# Designing a minibinder against a glycerol-3-phosphate responsive antiterminator

A phenylalanine on a surface loop offers its ring to the binder at this site on the glycerol-3-phosphate responsive antiterminator of Clostridium luticellarii. Around it lie prolines, other nonpolar side chains and several charged residues.

Target sequence: MFKEFTIIPSVRNLKNFDSALASISKVILLSEVHVGSLRSLVKRCHDNDKIALVNMDLVGGLATDKIGIKLLKNLFRVNGIISSNSINVNMAKMTALYAIQRFFLIDSRGFDSGLRALENTRSDAIEVLPGPLATRFKEKITKVRNVPLLGGGFITDKCTVSEIYKSGFMGLTTSKKDLWNDYGYLKQNK

Starting binder, with three helices: SEERRKKLRKMQRKMMKLMKKIARGEFDDDDEDDEERLFRELRRMFDQMKREFGDDEEFKDWMF

Predicted starting complex, target first:
Amino acid sequence: MFKEFTIIPSVRNLKNFDSALASISKVILLSEVHVGSLRSLVKRCHDNDKIALVNMDLVGGLATDKIGIKLLKNLFRVNGIISSNSINVNMAKMTALYAIQRFFLIDSRGFDSGLRALENTRSDAIEVLPGPLATRFKEKITKVRNVPLLGGGFITDKCTVSEIYKSGFMGLTTSKKDLWNDYGYLKQNK
Amino acid sequence: SEERRKKLRKMQRKMMKLMKKIARGEFDDDDEDDEERLFRELRRMFDQMKREFGDDEEFKDWMF
Repeated sequence: MFKEFTIIPSVRNLKNFDSALASISKVILLSEVHVGSLRSLVKRCHDNDKIALVNMDLVGGLATDKIGIKLLKNLFRVNGIISSNSINVNMAKMTALYAIQRFFLIDSRGFDSGLRALENTRSDAIEVLPGPLATRFKEKITKVRNVPLLGGGFITDKCTVSEIYKSGFMGLTTSKKDLWNDYGYLKQNK
Repeated sequence: SEERRKKLRKMQRKMMKLMKKIARGEFDDDDEDDEERLFRELRRMFDQMKREFGDDEEFKDWMF
């Protein structure tokens, strides 16, 4: 899915959706949506040559079971999902959706417990949150599950973007519109 | 309100500083309890922000 480092626009507010569609990124994350708008949002992504990811945990009106996942693929036509729920990630992968496991470093269960849960998750990639912390834990996560990593959450400045890029992450998600189009300085240094 | 905005941004700055401190390893390297203590502090700050600002659009945009 990702051939090069990608800054993924994370869109919650539809006023920023046009800016995401106009961005140079080939991938958009629909990070908080509901079933009433999802089909049209995905169609607009595809009409603009964008891959559409959805945060499955935050789709209002969608059941988080096998039927709901089949609807995401076949009715709503999303390309992939992000979820913190490993059962949903595993089901999405079995349905041939691109499946991203969200891993929150400061989860109440603790870091070591979260790493053990990753051993039983089949995903195409892992999104590590908070983004500013993600690079410190890359090696520990890769030892448990050797798949591409994304940084996610709390990413509001170019310094953090640069650190994630230099660390060999596949990309990152961010809602900060100012970060969506400025790749030039990253590619010169790598 | 403007006061609520200022409080949110102040808390965001404090949390960002703490995350960067942890990411750089700016703690006692000989003490794993020190790193775990900083993680617990970060979790408490995040939980407080969720309680106070969970409905706030600026907070939700920052988080995602």

That ring is the target's Phe154, which all three binder helices touch. Mutations always refer to the binder, and each step is compared with the best design so far. All structures and changes in binding described here come from computation, not from experiment.

## Step 1: R43N/W62M

Binder Arg43 hydrogen-bonds to the backbone of target Asp107 and touches Ser108, while Trp62 meets target Phe154 through packing and a backbone hydrogen bond. Predicted binding is essentially unchanged, and the pair is dropped. Asn43 only grazes the target, but Met62 preserves both interactions, suggesting that they do not require tryptophan.

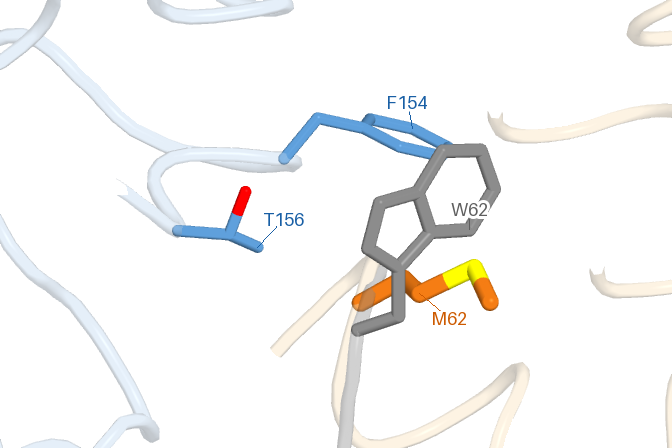
W62M beside target Phe154 and Thr156, with the old side chain gray, the new one orange and target residues blue. These views use one predicted model apiece and draw its polar contacts as dashes; the text follows the consensus of the predictions, so the two can differ.

## Step 2: K17R

Lys17, in the binder's first helix, makes no lasting target contact. The predicted effect is neutral, so lysine stays. Arginine keeps the charge and likewise finds no partner.

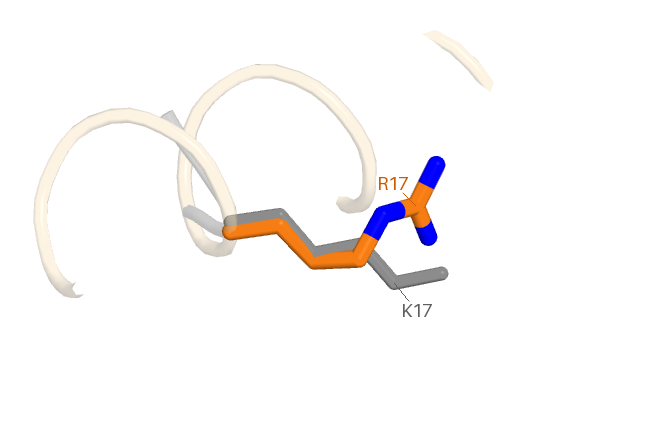
K17R, with no target residue near enough to be drawn.

## Step 3: K60L

Binder Lys60, in the third helix, lies against target Arg12 despite their shared positive charge. Predicted binding holds level, and lysine is retained. Leucine keeps the packing without the charge, so any repulsion was probably minor.

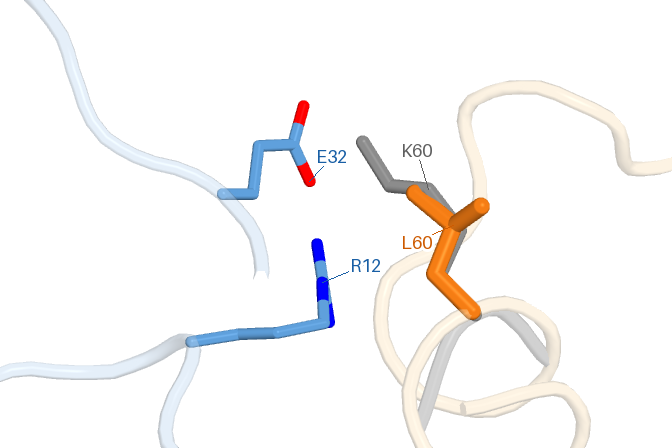
K60L with target Arg12 and Glu32.

## Step 4: A23G

Binder Ala23 brushes target Pro132, Leu133 and Arg136. The mutation makes little predicted difference and is set aside. Glycine remains just as peripheral, although binder Met16 and Met19 lose contact with Pro132.

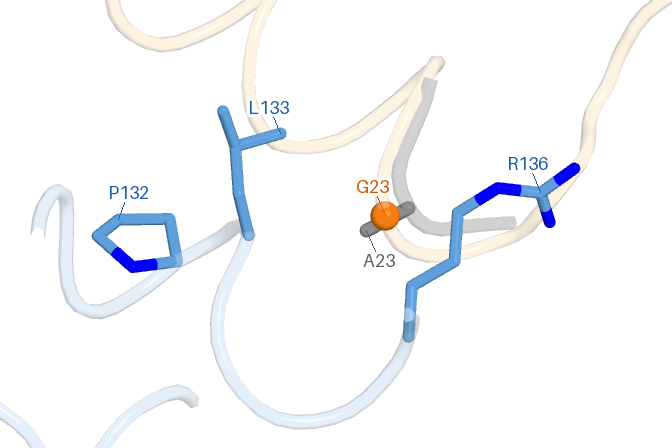
A23G near target Pro132, Leu133 and Arg136.

## Step 5: D47R/F64Q

Binder Asp47 has no persistent target partner. The terminal Phe64 rests on target Arg12 and hydrogen-bonds through its backbone to Ser10. Together the mutations are predicted to improve binding, and both are carried forward.

Gln64 stays against Arg12 and hydrogen-bonds to target Ser31, while binder Arg43 gains packing with target Ile106. An amide may suit the polar surroundings of the terminus, but Arg47, though it makes no steady contact, could also contribute.

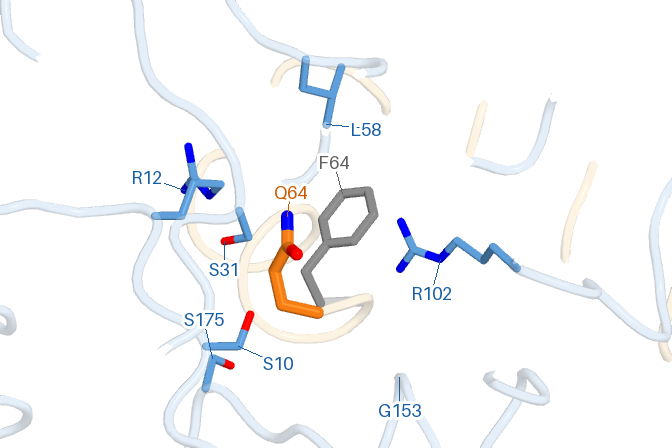
F64Q among target residues including Ser10, Arg12, Ser31 and Ser175.

## Step 6: L42F

Leu42, in the binder's second helix, sits against target Ile106. The predicted effect is negative, so leucine stays. Phenylalanine keeps that contact and also reaches target Pro130. The contacts do not explain the loss, though a rigid ring may fit this space less comfortably.

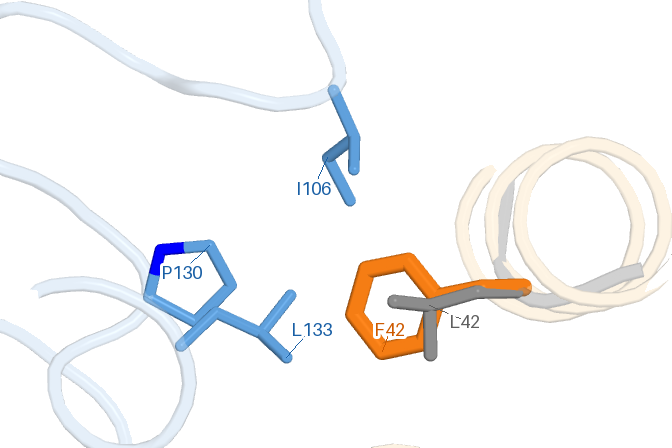
L42F with target Ile106, Pro130 and Leu133.

## Step 7: E57D

Binder Glu57 holds target Arg12 through a salt bridge and a backbone hydrogen bond. Predicted binding is about the same, and glutamate remains. The shorter aspartate loses the hydrogen bond but keeps the salt bridge, which apparently suffices.

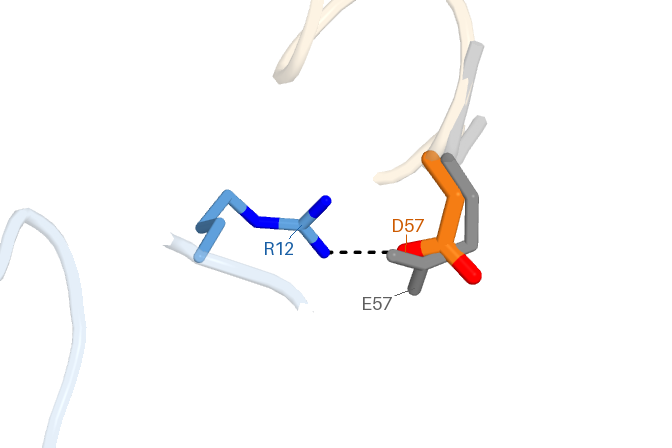
E57D beside target Arg12.

## Step 8: F39D

Binder Phe39 covers a nonpolar patch of target Leu105, Ile106, Leu133 and Phe137. The predicted effect is negligible, and the mutation is not kept. Aspartate gives up the patch, while binder Arg43 gains hydrogen bonds to the target backbone at Leu105 and Asp107. These may compensate, or the ring may have contributed little.

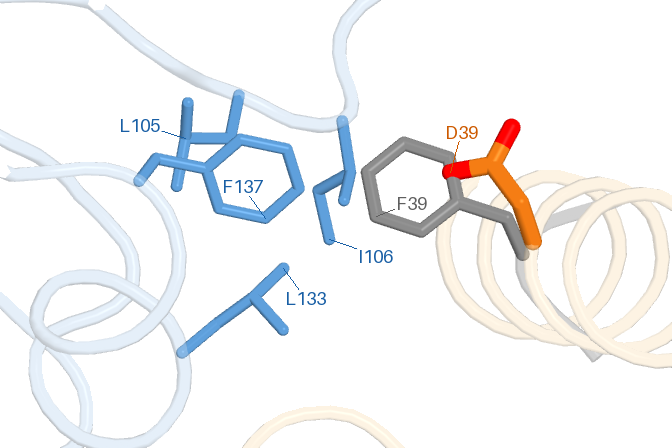
F39D facing target Leu105, Ile106, Leu133 and Phe137.

## Step 9: F39M

Binder Phe39, on that same patch, now becomes methionine. This is predicted to improve binding and joins the best design so far.

Met39 touches target Leu133 and Phe137, and binder Arg43 again hydrogen-bonds to the backbone of target Leu105. Flexible methionine may leave room for that bond while retaining packing that aspartate cannot supply.

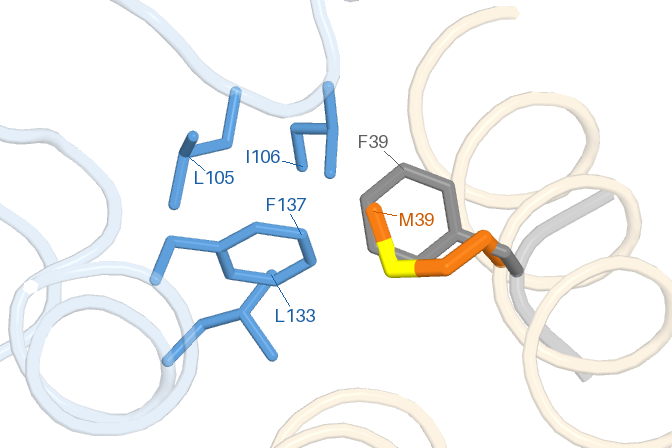
F39M with target Leu105, Ile106, Leu133 and Phe137.

## Step 10: M19I/Q64A

Binder Met19 contacts target Pro130, Pro132 and Phe154, and Gln64 now shares a backbone hydrogen bond with target Ser175. Predicted binding hardly moves, and neither mutation is adopted. Ile19 keeps methionine's partners and adds target Leu133, while Ala64 lies against target Arg12. The glutamine may be dispensable, although opposing effects could be cancelling.

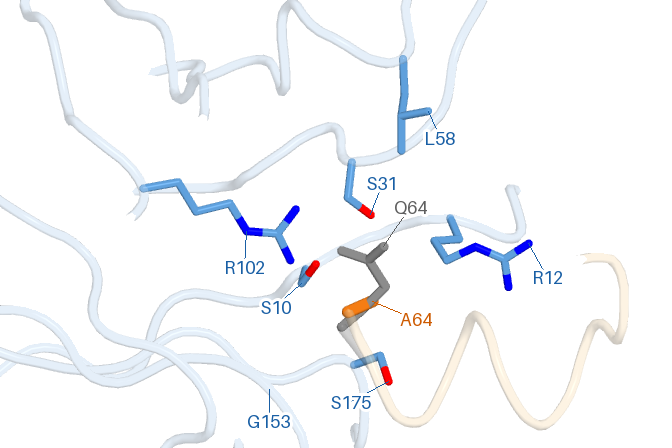
Q64A among target residues including Arg12, Ser31 and Ser175.

## Step 11: E57Q

Binder Glu57 still has its salt bridge and backbone hydrogen bond to target Arg12. The predicted effect is neutral, leaving glutamate in place. Glutamine keeps the backbone bond and replaces the salt bridge with a hydrogen bond, while binder Lys60 pairs with target Glu32. A neutral polar partner for Arg12 seems adequate.

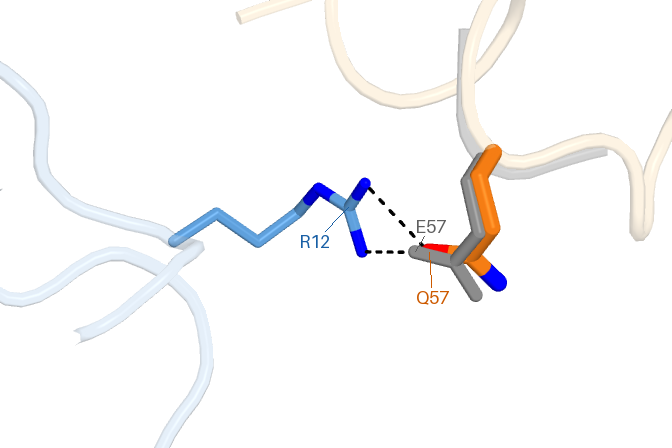
E57Q next to target Arg12.

## Step 12: M16H/M19L

Binder Met16 leans on target Pro132, and Met19 on Pro130, Pro132 and Phe154. The pair is predicted to impair binding and is discarded.

His16 contacts Phe154 instead, Leu19 adds target Leu133, and a salt bridge between binder Arg24 and target Glu163 disappears. A polar ring may sit poorly on this nonpolar surface, but leucine's shape or the lost bridge could equally be responsible.

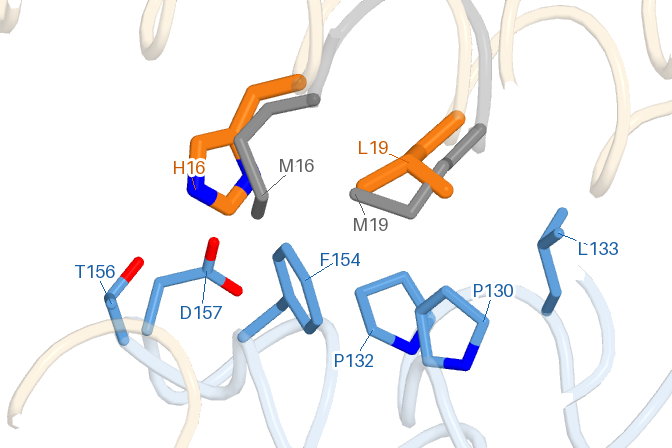
M16H/M19L near target Pro130, Pro132, Leu133 and Phe154.

## Step 13: D61N

Binder Asp61 forms a salt bridge with target Arg12 and a backbone hydrogen bond to Ser175. No appreciable change in binding is predicted, so aspartate stays. Asparagine hydrogen-bonds to Arg12 and keeps the Ser175 bond, again suggesting that an amide can replace one acid here.

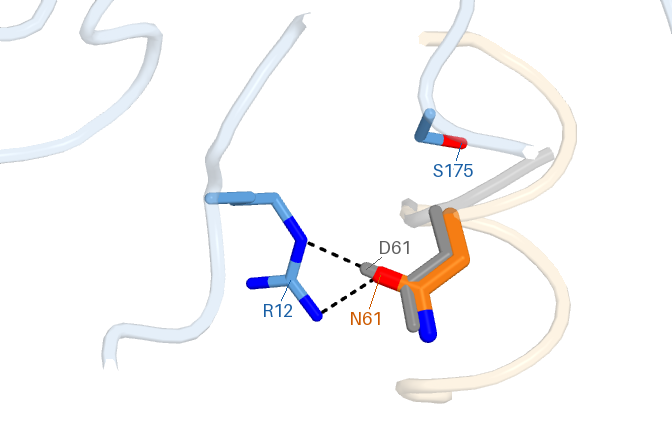
D61N with target Arg12 and Ser175.

## Step 14: M16V

Binder Met16, resting on target Pro132, is now changed alone. The predicted effect is positive, and valine enters the best design so far.

Val16 contacts target Phe154, as binder Gln12 and Met49 now do, while Met15 lets go of it. Binder Met19 also reaches target Leu133. Since His16 touched Phe154 too, that contact alone is an unlikely explanation. A compact nonpolar side chain may let its neighbours settle better around the ring.

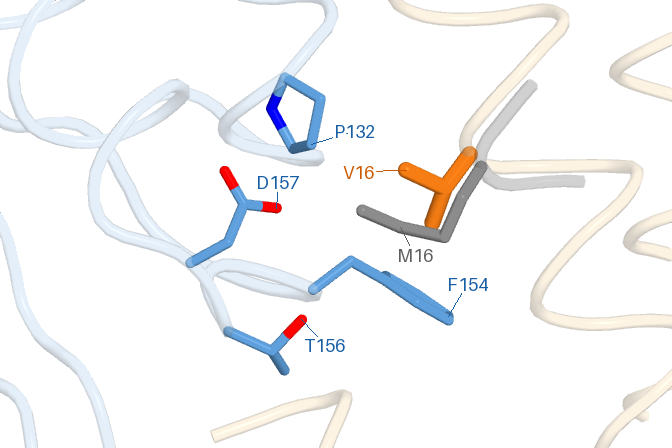
M16V with target Pro132, Phe154, Thr156 and Asp157.

## Step 15: R43I/E57F

Binder Arg43 now lies against target Ile106, and Glu57 remains bonded to target Arg12. The predicted effect is strongly negative, and both mutations are rejected.

Ile43 keeps the Ile106 contact, but Phe57 makes no steady target contact. Binder Asp61 also loses its bond to target Ser175, and Met63 its packing with target Phe104. Removing a polar partner of Arg12 plausibly unsettles the third helix, though Ile43 may share the blame.

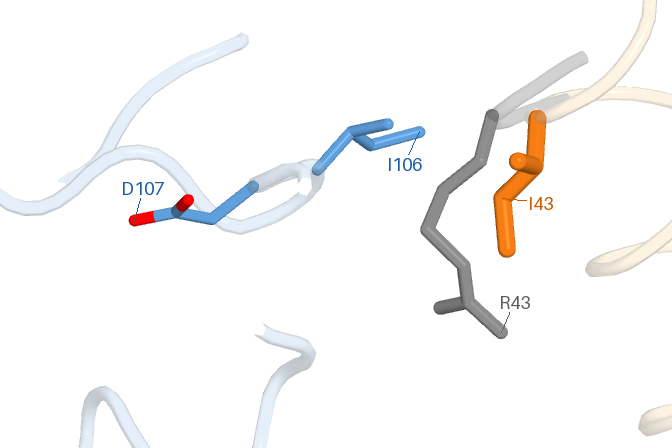
R43I beside target Ile106 and Asp107.

## Step 16: R24H

Binder Arg24 forms a salt bridge with target Glu163. Predicted binding stays level, and arginine is kept. Histidine touches and hydrogen-bonds to Glu163, while binder Lys20 gains a hydrogen bond to target Thr160. These may make up for the lost charge pair.

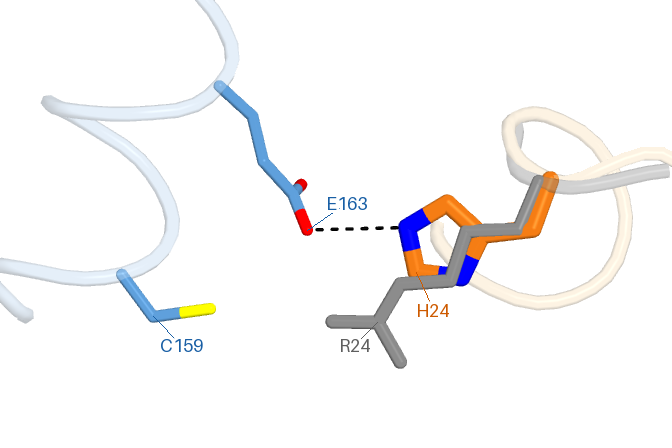
R24H near target Cys159 and Glu163.

## Step 17: Q12F

Binder Gln12 touches target Phe154. The mutation has little predicted effect and is not adopted. Phenylalanine reaches both Phe154 and target Thr156, but binder Trp62 loses its packing against Phe154, so one contact may simply displace another.

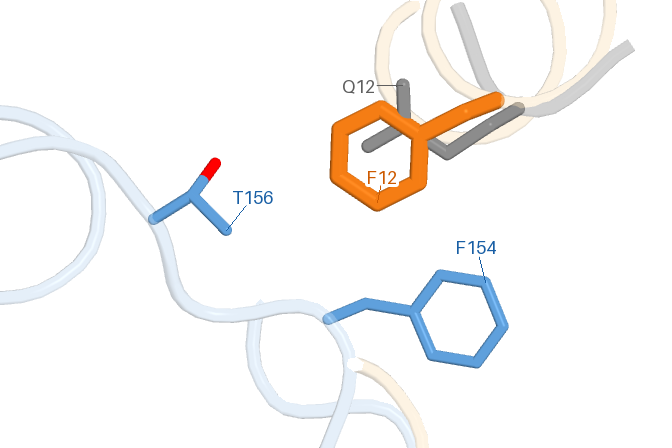
Q12F with target Phe154 and Thr156.

## Step 18: K20A/E57K

Binder Lys20 makes a salt bridge with target Asp157, and Glu57 makes one with target Arg12. The pair is predicted to impair binding severely and is discarded.

Ala20 loses touch with the target, and Lys57 keeps only the backbone bond, bringing positive charge toward Arg12. Binder Gln12 and Val16 leave target Phe154, and Arg24 parts from target Glu163. Disrupting charge pairs on two helices probably loosens the interface, but their separate costs are unknown.

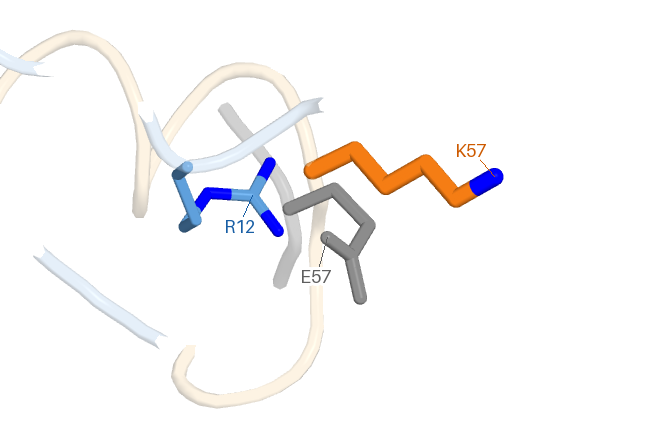
E57K beside target Arg12.

## What the predictions favor

The best design overall carries M16V/F39M/D47R/F64Q and is predicted to bind far better than the starting design, with a confidently modelled interface.

Final sequence: SEERRKKLRKMQRKMVKLMKKIARGEFDDDDEDDEERLMRELRRMFRQMKREFGDDEEFKDWMQ

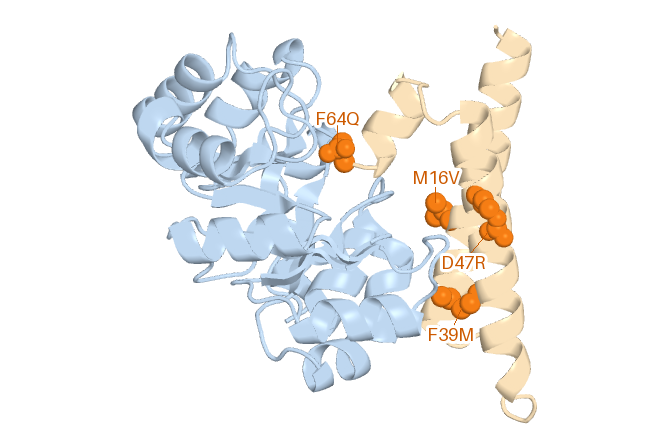
The final complex, with the target pale blue, the binder pale orange and side chains that differ from the start as orange spheres.

The predictions favor a well-fitted nonpolar core. Target Phe154 is surrounded by binder Val16, Met19, Phe46, Met49, Trp62 and Met63, with compact valine preferred to methionine at binder position 16. Flexible Met39 suits target Leu133 and Phe137, and Leu42 suits target Ile106. Extra aromatic bulk is unhelpful: it is neutral at binder position 12 and unfavorable at 42.

Around this core, the predictions favor polar partners for the target's charges. Target Arg12 accepts an acid or an amide at binder position 57 or 61, with the amides tested one at a time. Binder Lys20, Arg24 and Glu35 pair with target Asp157, Glu163 and Arg136, respectively, and Arg47 and Gln64 are supported as a pair. Avoid M16H/M19L and, above all, an aromatic or positive side chain at binder position 57, remembering that both large predicted losses also involved a second mutation.